# A nanobody against a Bacteroidales 4Fe-4S ferredoxin-type protein

## The starting design

The starting design was a 119-residue nanobody, set against the helices and neighbouring loops of a 4Fe-4S ferredoxin-type domain-containing protein from Bacteroidales. All structures and binding changes here were predicted by a computational model, and none was measured.

Target sequence: MQRMNRRQWLGRVGGIAFGSMAFTSCGTRPEALAEVENVSPRVADAYEPISQIDCVACDNCMPCPYGINIPDNLIFVDQARYRGYLPGELDDQDFKSKADIFFDRFCNSIPDPQQAQHCINCGQCLPMCPDHIDIPRRMAQITALTDLVRNLRCLEK

Starting nanobody: EVQLLESGGGLVQPGGSLRLSCAASGRISRIVSMAWFRQAPGKERELVSEINFLNSIYYADSVKGRFTISRDNSKNTLYLQMNSLKPEDTAVYYCNALVIIDRKISEYWGQGTLVTVSS

Computed backbone of the complex, before any changes:
């Protein structure tokens, strides 16, 4: 005689909405990455190659009210370009390998709360940049790249 | 306008140790990263180790556990402690720096220092 059915039990657990649920979003590098053509259209459509930024870390845009370390994110991209692991076009033969390396080094260098993905495009930083960097756009470019890698690492799910 | 002065190369037997140093001098607004590269005869230059402005450290798989990168920010000096050296570590070792000068990132190379590991 069952005192509680399975659906009732599962509903009561409530989502520990804290993404202890593998929300670490493919934090473990899988043995193989998905193919680029198999990423979701939304993720692929958001991605664009990131051109030279030339942030010099003057900090005039800091602090970001959303916790982003703006110069760290921007300078990281330009240094990744010089070191040869900033990916370019989606159809480049080395895109997948560069994007995966970028993701690992980015996540190991910049704490999650300070990463570009927390940008809400509020625009408060724009008038503060003496070099007129379109900071919200650059944050979106970085976020699109990291989201694409998350998709590549999670597609087998 | 930035000069990288390397030292510490030499001849050592397998299993030995060497410590490389690289002093950066000149007009530098900020150091973005410093790295050691190496080039063995007939091979392409490869990244050995890097420490960036965020204190993130990278090691090539071939040296992981044997080499240790460090820096002294007060002297703008990069070090590479090389332990348990193998003949395959024989190469010219180059210091490399990415720096901000005149509102842009620029790359500088040292002249290289030869490391020979032979019995």

Numbering runs sequentially along each chain, without an antibody scheme. The binder's CDR1 placed Arg30 on target Ala57 and Val32 on target Ile75 and Gln79. In CDR2, Phe53 and Leu54 covered target Asp72, Ile75, Ser109 and Ile110, while Glu50 formed salt bridges with target Arg83 and Arg105. Binder Ser33 and Asn96 also hydrogen-bonded to Arg83. CDR3 lay across target Tyr82 and Val56, with its Arg103 paired to target Asp131.

Every replacement below was made in the binder, on the best design so far, and judged against that design.

## Around target Tyr82 and Ile75

One would expect the Ile105→Val variant to bind more weakly than the starting design. This CDR3 residue kept its backbone hydrogen bond and packing with target Tyr82, but no longer reached target Asp78. Valine is one carbon shorter, and the lost coverage probably explained the decline.

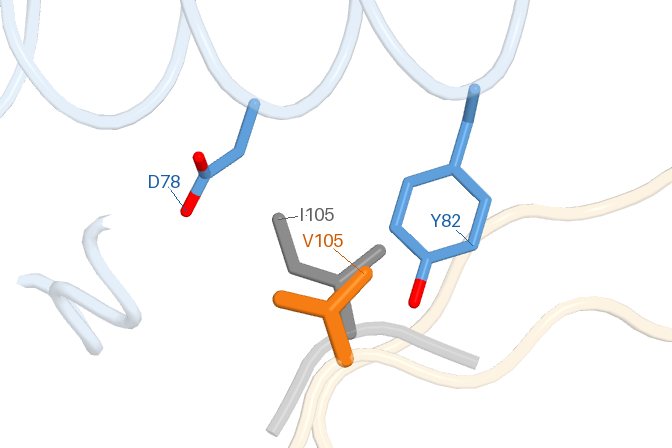
Ile105→Val beside target Asp78 and Tyr82, with the old side chain gray, the new one orange and target residues blue. In every panel, a dashed line is a polar contact in that particular model; the description keeps to bonds found in a majority of the models.

In the model, Phe53→Tyr left the binder worse at binding. The CDR2 ring still rested on target Asp72 and Ile75, and its new hydroxyl came with a hydrogen bond to Asp72. That bond may not have repaid the cost of stripping water from the polar groups in this setting.

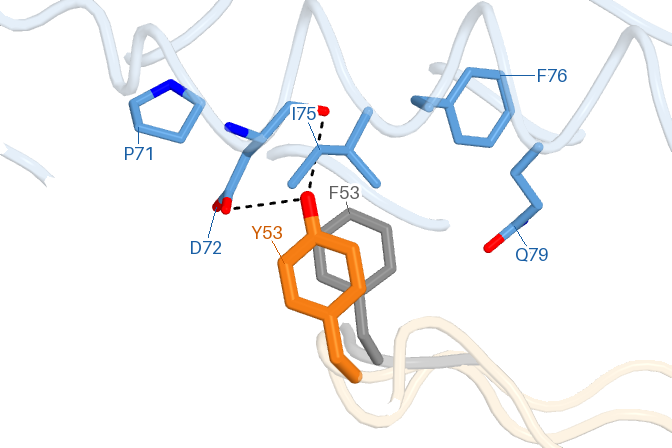
Phe53→Tyr among target Pro71, Asp72, Ile75, Phe76 and Gln79.

The prediction for Arg30→Met was improved binding. Arginine at this CDR1 position had leaned on target Ala57 without a salt bridge, whereas methionine settled on target Ile75. A flexible, nonpolar side chain plausibly suited that hydrophobic surface better than an unpaired charge did. Met30 was carried forward.

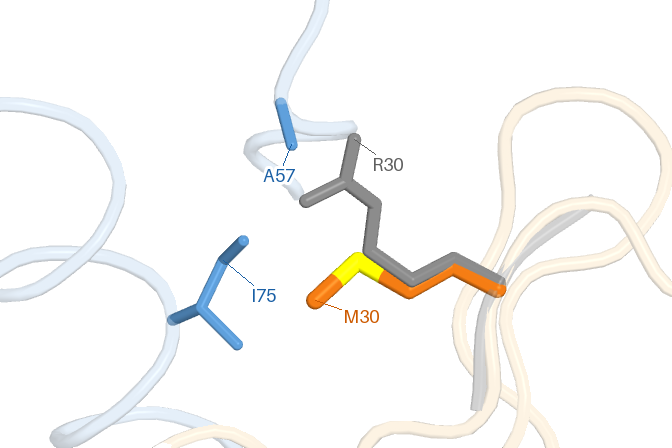
Arg30→Met with target Ala57 and Ile75.

## The helical face from target Phe76 to Ser109

When Ser56→Ile/Leu98→His/Arg103→Tyr was introduced, predicted binding was greatly weakened. Ile56 in CDR2 traded a hydrogen bond to target Ser109 for packing. In CDR3, His98 hydrogen-bonded to target Arg83 but left Gln79, and Tyr103 stayed on target Val56 without the salt bridge to Asp131. The pose shifted and binder Glu50 lost target Arg105. The broken polar pairings probably contributed, though no single replacement could be blamed.

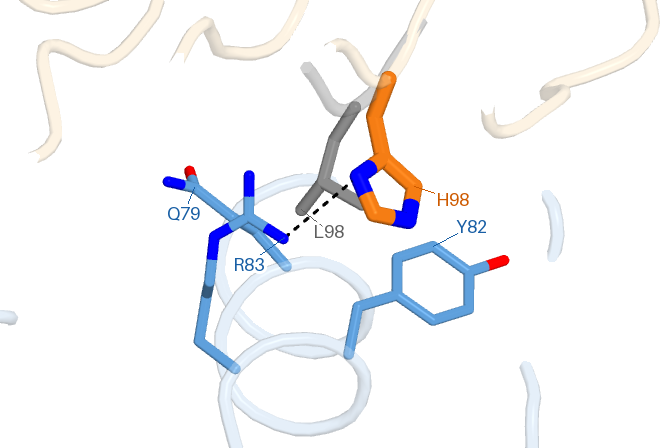
Leu98→His beside target Gln79, Tyr82 and Arg83.

Tyr58→Asp left the modelled hold on the target about as it was. The CDR2 tyrosine had packed against target Arg105, which the shorter aspartate only grazed. Binder Glu50 also lost its salt bridge to Arg105, and Ser56 its bond to target Ser109. The contacts did not explain why this cost so little, and Tyr58 stayed for the time being.

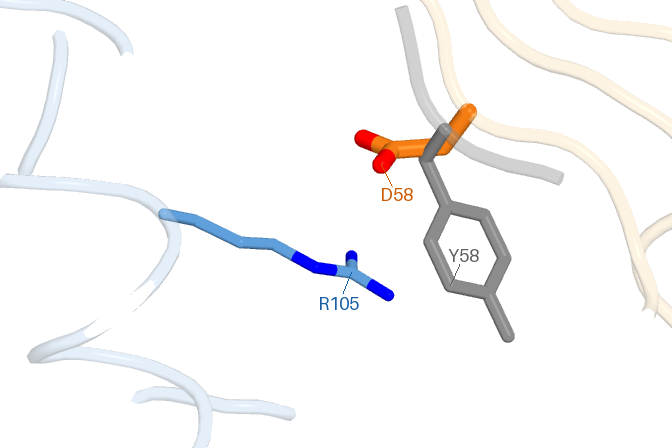
Tyr58→Asp next to target Arg105.

The Asn52→Met variant would be expected to bind far more weakly. Asparagine in CDR2 had lightly touched target Phe76, Gln79 and Ser109. Methionine packed on Phe76 and Gln79, but neighbouring binder Leu54 came away from target Ser109 and Ile110. Filling this space seemed to displace a more valuable contact.

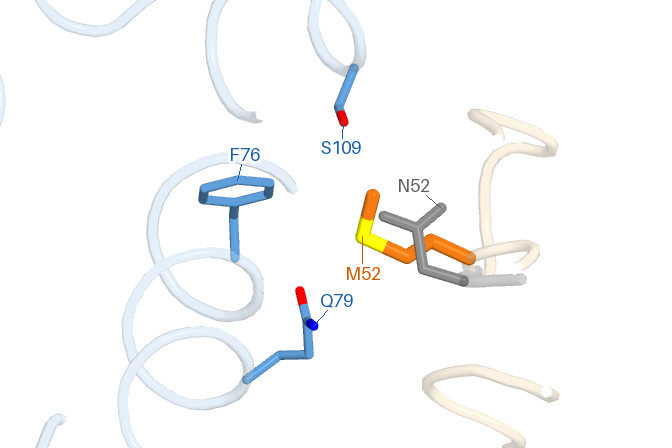
Asn52→Met among target Phe76, Gln79 and Ser109.

Phe53→Tyr/Tyr58→Gln/Leu98→Tyr appeared in the model to make a better binder. Tyr53 hydrogen-bonded to target Asp72 and gave up Phe76, while Gln58 replaced packing on target Arg105 with a hydrogen bond. Tyr98 left target Gln79 but kept Tyr82 and Arg83, both good partners for an aromatic ring.

In the shifted pose, binder Asn52 bonded to Gln79 and the Ser33 backbone to Arg83. Glu50 lost its salt bridge to Arg83, Leu54 left target Ile110, and Ser56 exchanged target Ser109 for Arg105. Since Tyr53 alone had been unfavorable, the gain probably came from the other replacements or the combination. All three were carried forward.

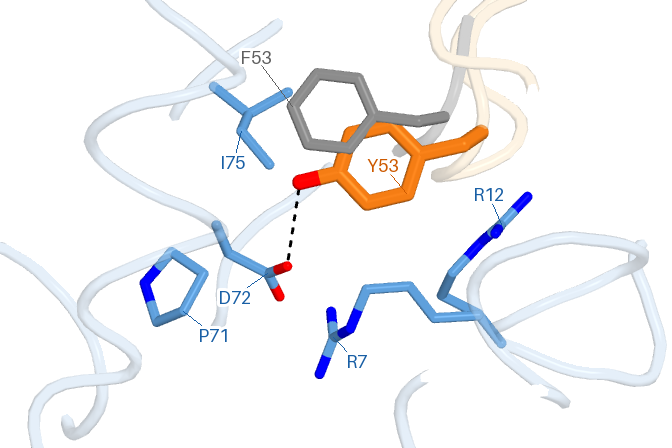
Phe53→Tyr with target Arg7, Arg12, Pro71, Asp72 and Ile75, the old binder laid onto the new pose.

## The binder loops and their neighbouring positions

For Ile31→Pro/Ser56→Gly/Lys104→Pro, the computed result was much poorer binding. Glycine lost the hydrogen bonds Ser56 had made to target Arg105 and merely brushed Asn108 and Ser109. Neither proline made steady contact, and the residues they replaced had made little or none. Prolines restrict the backbone and glycine loosens it, so altered loop shapes may explain why the pose moved and binder Val32 left target Ile75 and Gln79.

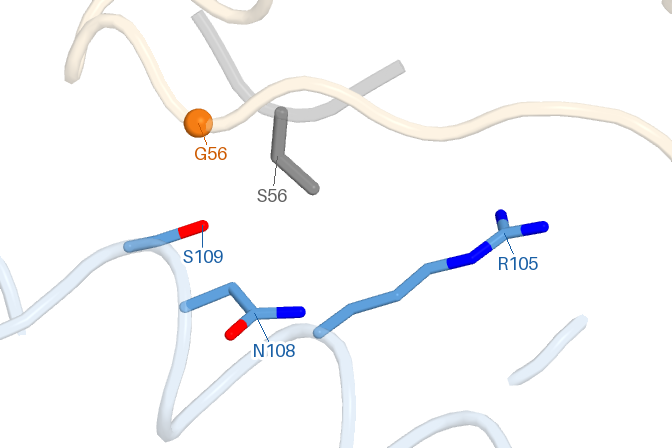
Ser56→Gly near target Arg105, Asn108 and Ser109.

With Ile31→His/Ser33→Arg/Lys104→Tyr, predicted binding fell sharply, and the model could not place the binder reliably. Ile31 and Lys104 had been peripheral, but Ser33 in CDR1 had hydrogen-bonded to target Arg83. A long, positive side chain facing that arginine was a plausible cause, though it was not tested alone.

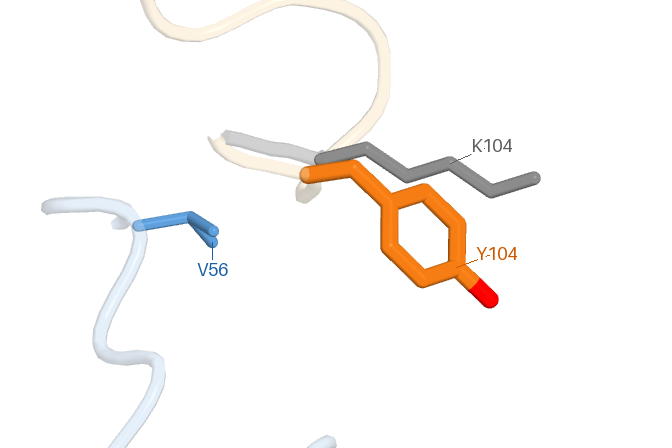
Lys104→Tyr near target Val56, the variant laid onto the earlier design's pose.

Tyr53→Ile/Leu54→Phe/Ser56→Asn/Tyr98→Phe left the predicted grip far looser. Ile53 abandoned target Asp72 and Ile75 and scarcely reached Ala57. Phe54 moved onto target Asn69, Pro71 and Asp72, while Asn56 bonded to Asp72 and the Ser109 backbone instead of Arg105. Phe98 retained target Tyr82 and Arg83 and added Gln79, but binder Ser33 lost Arg83. CDR2 had slid along the target, and its new contacts apparently did not compensate.

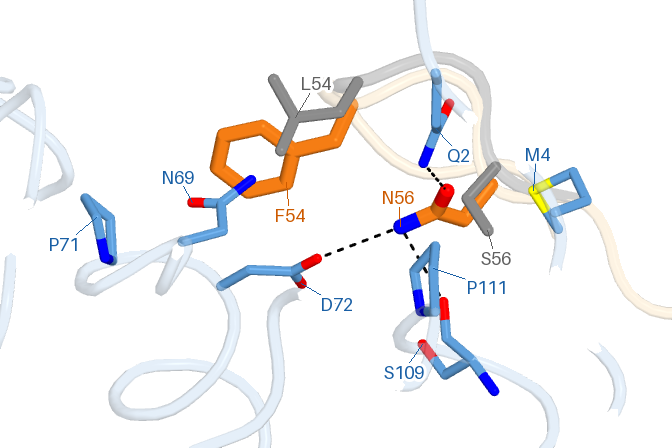
Leu54→Phe and Ser56→Asn with target residues including Asn69, Pro71, Asp72 and Ser109, the old binder laid onto the new pose.

One would expect Ile31→Phe/Ile57→Leu/Tyr98→Val/Ile100→Val to bind about as tightly as the best design so far. Phe31 and Leu57 had no steady contact. Val100 still packed on target Val56, and Val98 kept target Tyr82 but not Arg83. As the pose shifted, binder Glu50 switched its salt bridge from target Arg105 to Arg83, Met30 regained target Ile75, and Asn52 lost its bond to target Gln79. Gains and losses may have cancelled, and the set was not kept.

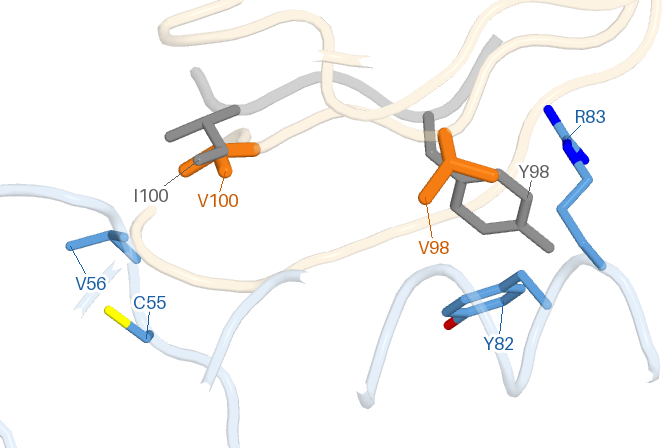
Tyr98→Val and Ile100→Val with target Cys55, Val56, Tyr82 and Arg83.

## CDR2 and the target arginines

Modelled on its own, Leu54→Tyr made the binder much worse at binding. Tyrosine touched the same target residues as leucine, Asp72 and Ser109, but the pose changed. Binder Ser33 lost its hydrogen bonds to target Arg83, and Glu50 its salt bridge to Arg105. The larger ring probably could not fit without moving the rest of the interface.

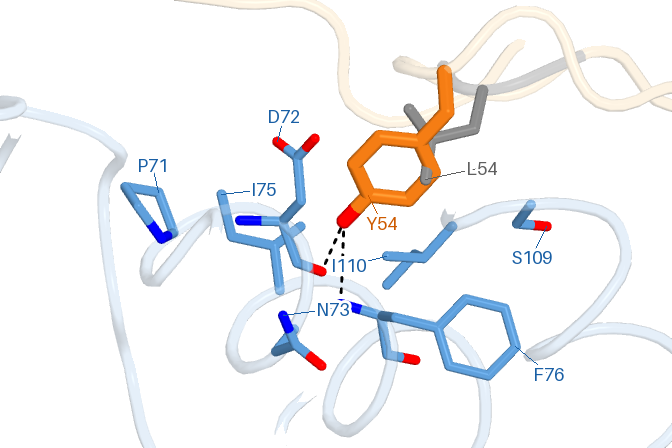
Leu54→Tyr among target residues including Asp72, Phe76, Ser109 and Ile110.

The forecast for Glu50→Asp/Tyr53→Phe/Ile57→Leu/Gln58→Asp was improved binding. Asp50 kept the packing on target Arg83 and the salt bridge to Arg105. Phe53 gave up the hydrogen bond to target Asp72 but spread across Asp72, Ile75, Phe76 and Gln79. Leu57 and Asp58 only skimmed Arg105, with the Gln58 hydrogen bond gone. In the adjusted pose, binder Met30 packed on target Ile75 and Leu54 on Ile110.

Better nonpolar packing was a likely reason, consistent with the earlier single comparison at position 53, although no replacement was isolated here. All four were carried forward.

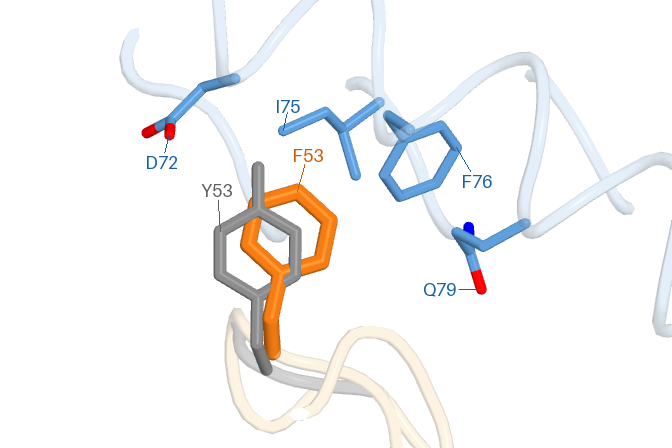
Tyr53→Phe with target Asp72, Ile75, Phe76 and Gln79, the old binder laid onto the new pose.

Introducing Ser33→Ile/Tyr59→Phe/Asn96→Val severely weakened predicted binding. Ser33 and Asn96 had both hydrogen-bonded to target Arg83, which their nonpolar replacements could not do through their side chains. In a shifted pose, Ile33 packed on target Trp9, Gln79, Tyr82 and Arg83, while Val96 grazed Trp9 and the previously free position 59 grazed target Ala17. Binder Asp50 also lost its salt bridge to target Arg105. Extra packing seemed a poor substitute for the polar network.

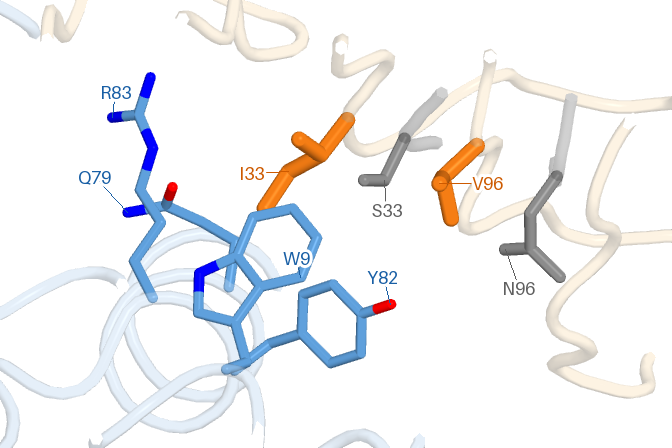
Ser33→Ile and Asn96→Val with target Trp9, Gln79, Tyr82 and Arg83.

Ala35→Pro/Leu54→Asp/Asn96→Tyr left the computed hold much looser, with no dependable pose. Ala35 had lain at the edge of target Arg83, Asn96 had bonded to it, and Leu54 had packed on target Ser109 and Ile110. A proline in a strand, a charge on a nonpolar patch or a bulky ring beside Arg83 could each have been responsible.

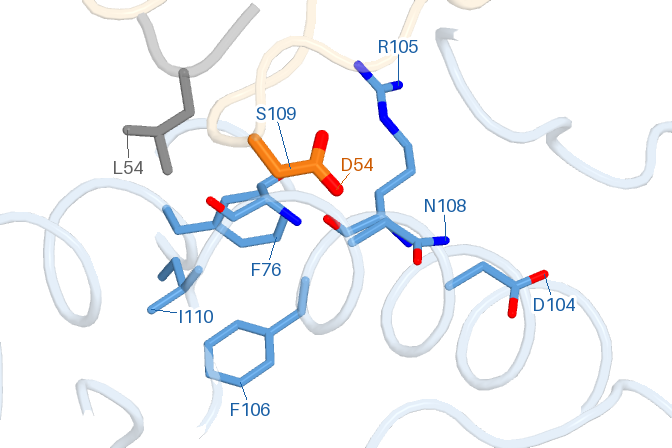
Leu54→Asp near target residues including Phe76, Arg105, Ser109 and Ile110, the variant laid onto the earlier design's pose.

The Phe53→Ser/Tyr59→Phe/Tyr98→Asp variant would be expected to bind far more weakly, and its placement was also uncertain. Tyr59 had made no steady contact, but Phe53 had covered the patch around target Ile75, and Tyr98 had covered target Tyr82 and Arg83. Exchanging those rings for small polar groups probably removed too much packing.

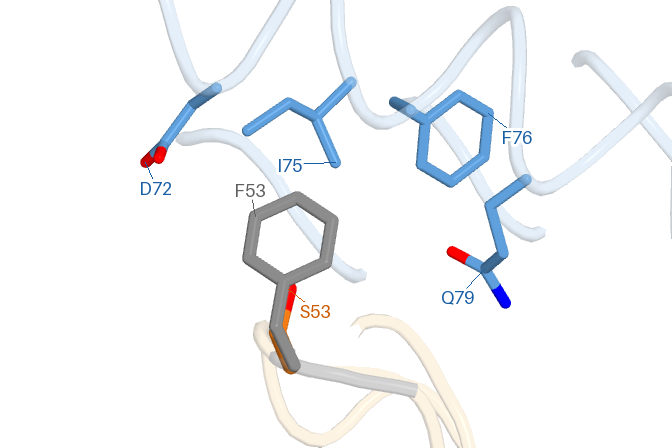
Phe53→Ser with target Asp72, Ile75, Phe76 and Gln79.

## The edge of CDR2 and nearby sites

In the model, Tyr59→Glu left the binder no better or worse at binding. Neither side chain engaged the target steadily, which presumably explained why even a new charge was tolerated. Tyr59 was retained.

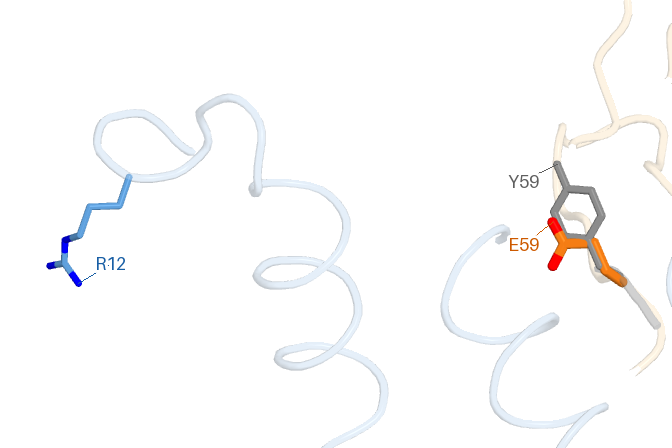
Tyr59→Glu with target Arg12.

The predicted outcome of Ser33→Phe/Ser56→Phe/Tyr59→Gly/Arg103→Tyr was much poorer binding, without a trustworthy pose. The serines had hydrogen-bonded to target Arg83 and Arg105, and Arg103 had paired with target Asp131, while Tyr59 had been free. Rings at those polar sites would remove side-chain bonds and add bulk, though their separate effects remained unknown.

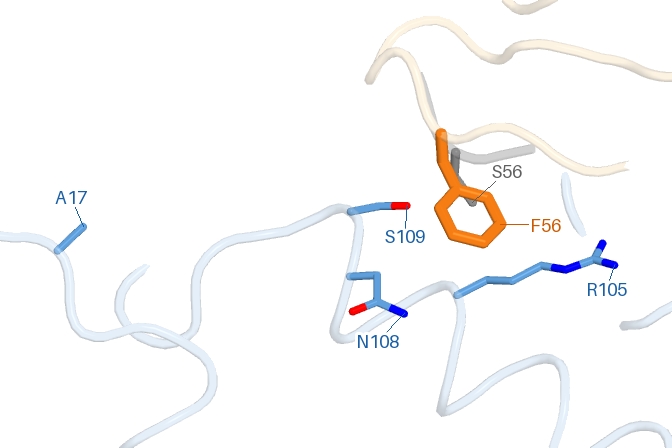
Ser56→Phe with target Ala17, Arg105, Asn108 and Ser109.

## What the target wants from a binder

The best design overall carried Arg30→Met/Glu50→Asp/Ile57→Leu/Tyr58→Asp/Leu98→Tyr, with position 53 back at phenylalanine. It was predicted to bind far better than the start, through a confidently modelled interface.

Final nanobody: EVQLLESGGGLVQPGGSLRLSCAASGRISMIVSMAWFRQAPGKERELVSDINFLNSLDYADSVKGRFTISRDNSKNTLYLQMNSLKPEDTAVYYCNAYVIIDRKISEYWGQGTLVTVSS

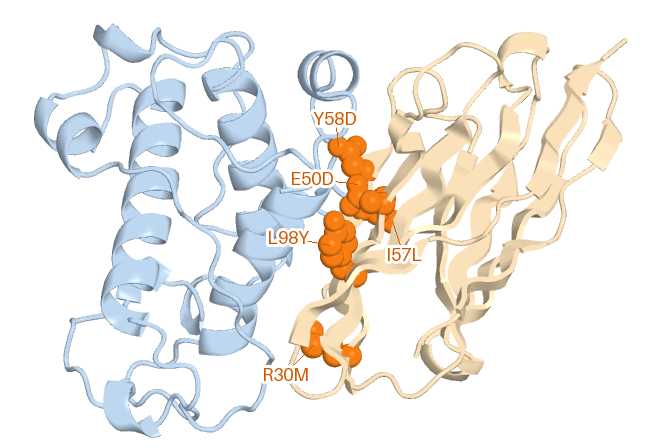
The whole final complex, with the target pale blue, the binder pale orange and side chains that differ from the start as orange spheres.

The predictions favored nonpolar cover over target Ile75 and its neighbours, supplied by binder Met30, Val32 and Phe53. Beside them, they favored leucine at binder position 54 against target Ser109 and Ile110, and a compact asparagine at 52 facing target Gln79. Single replacements supported Met30, Phe53, Leu54 and Asn52, as well as Ile105 on target Tyr82.

Around the target arginines, the predictions favored small polar or acidic side chains: binder Ser33 and Asn96 for Arg83, and Asp50 and Ser56 for Arg105. The best design also placed Tyr98 on target Tyr82 and Arg83, Ile100 on target Val56, and Arg103 against target Asp131. The evidence for these came from combined replacements and was less direct. Binder positions 58 and 59 tolerated a change to an acidic residue.

The predictions argued against methionine at binder position 52, a ring at 54 and shortening Ile105. Less directly, they argued against bulk at 33, 56 or 96, small polar residues at 53 and 98, and prolines in or beside the loops. New contacts were a poor guide when they came at the expense of the packing around target Ile75 or the hydrogen bonds to target Arg83.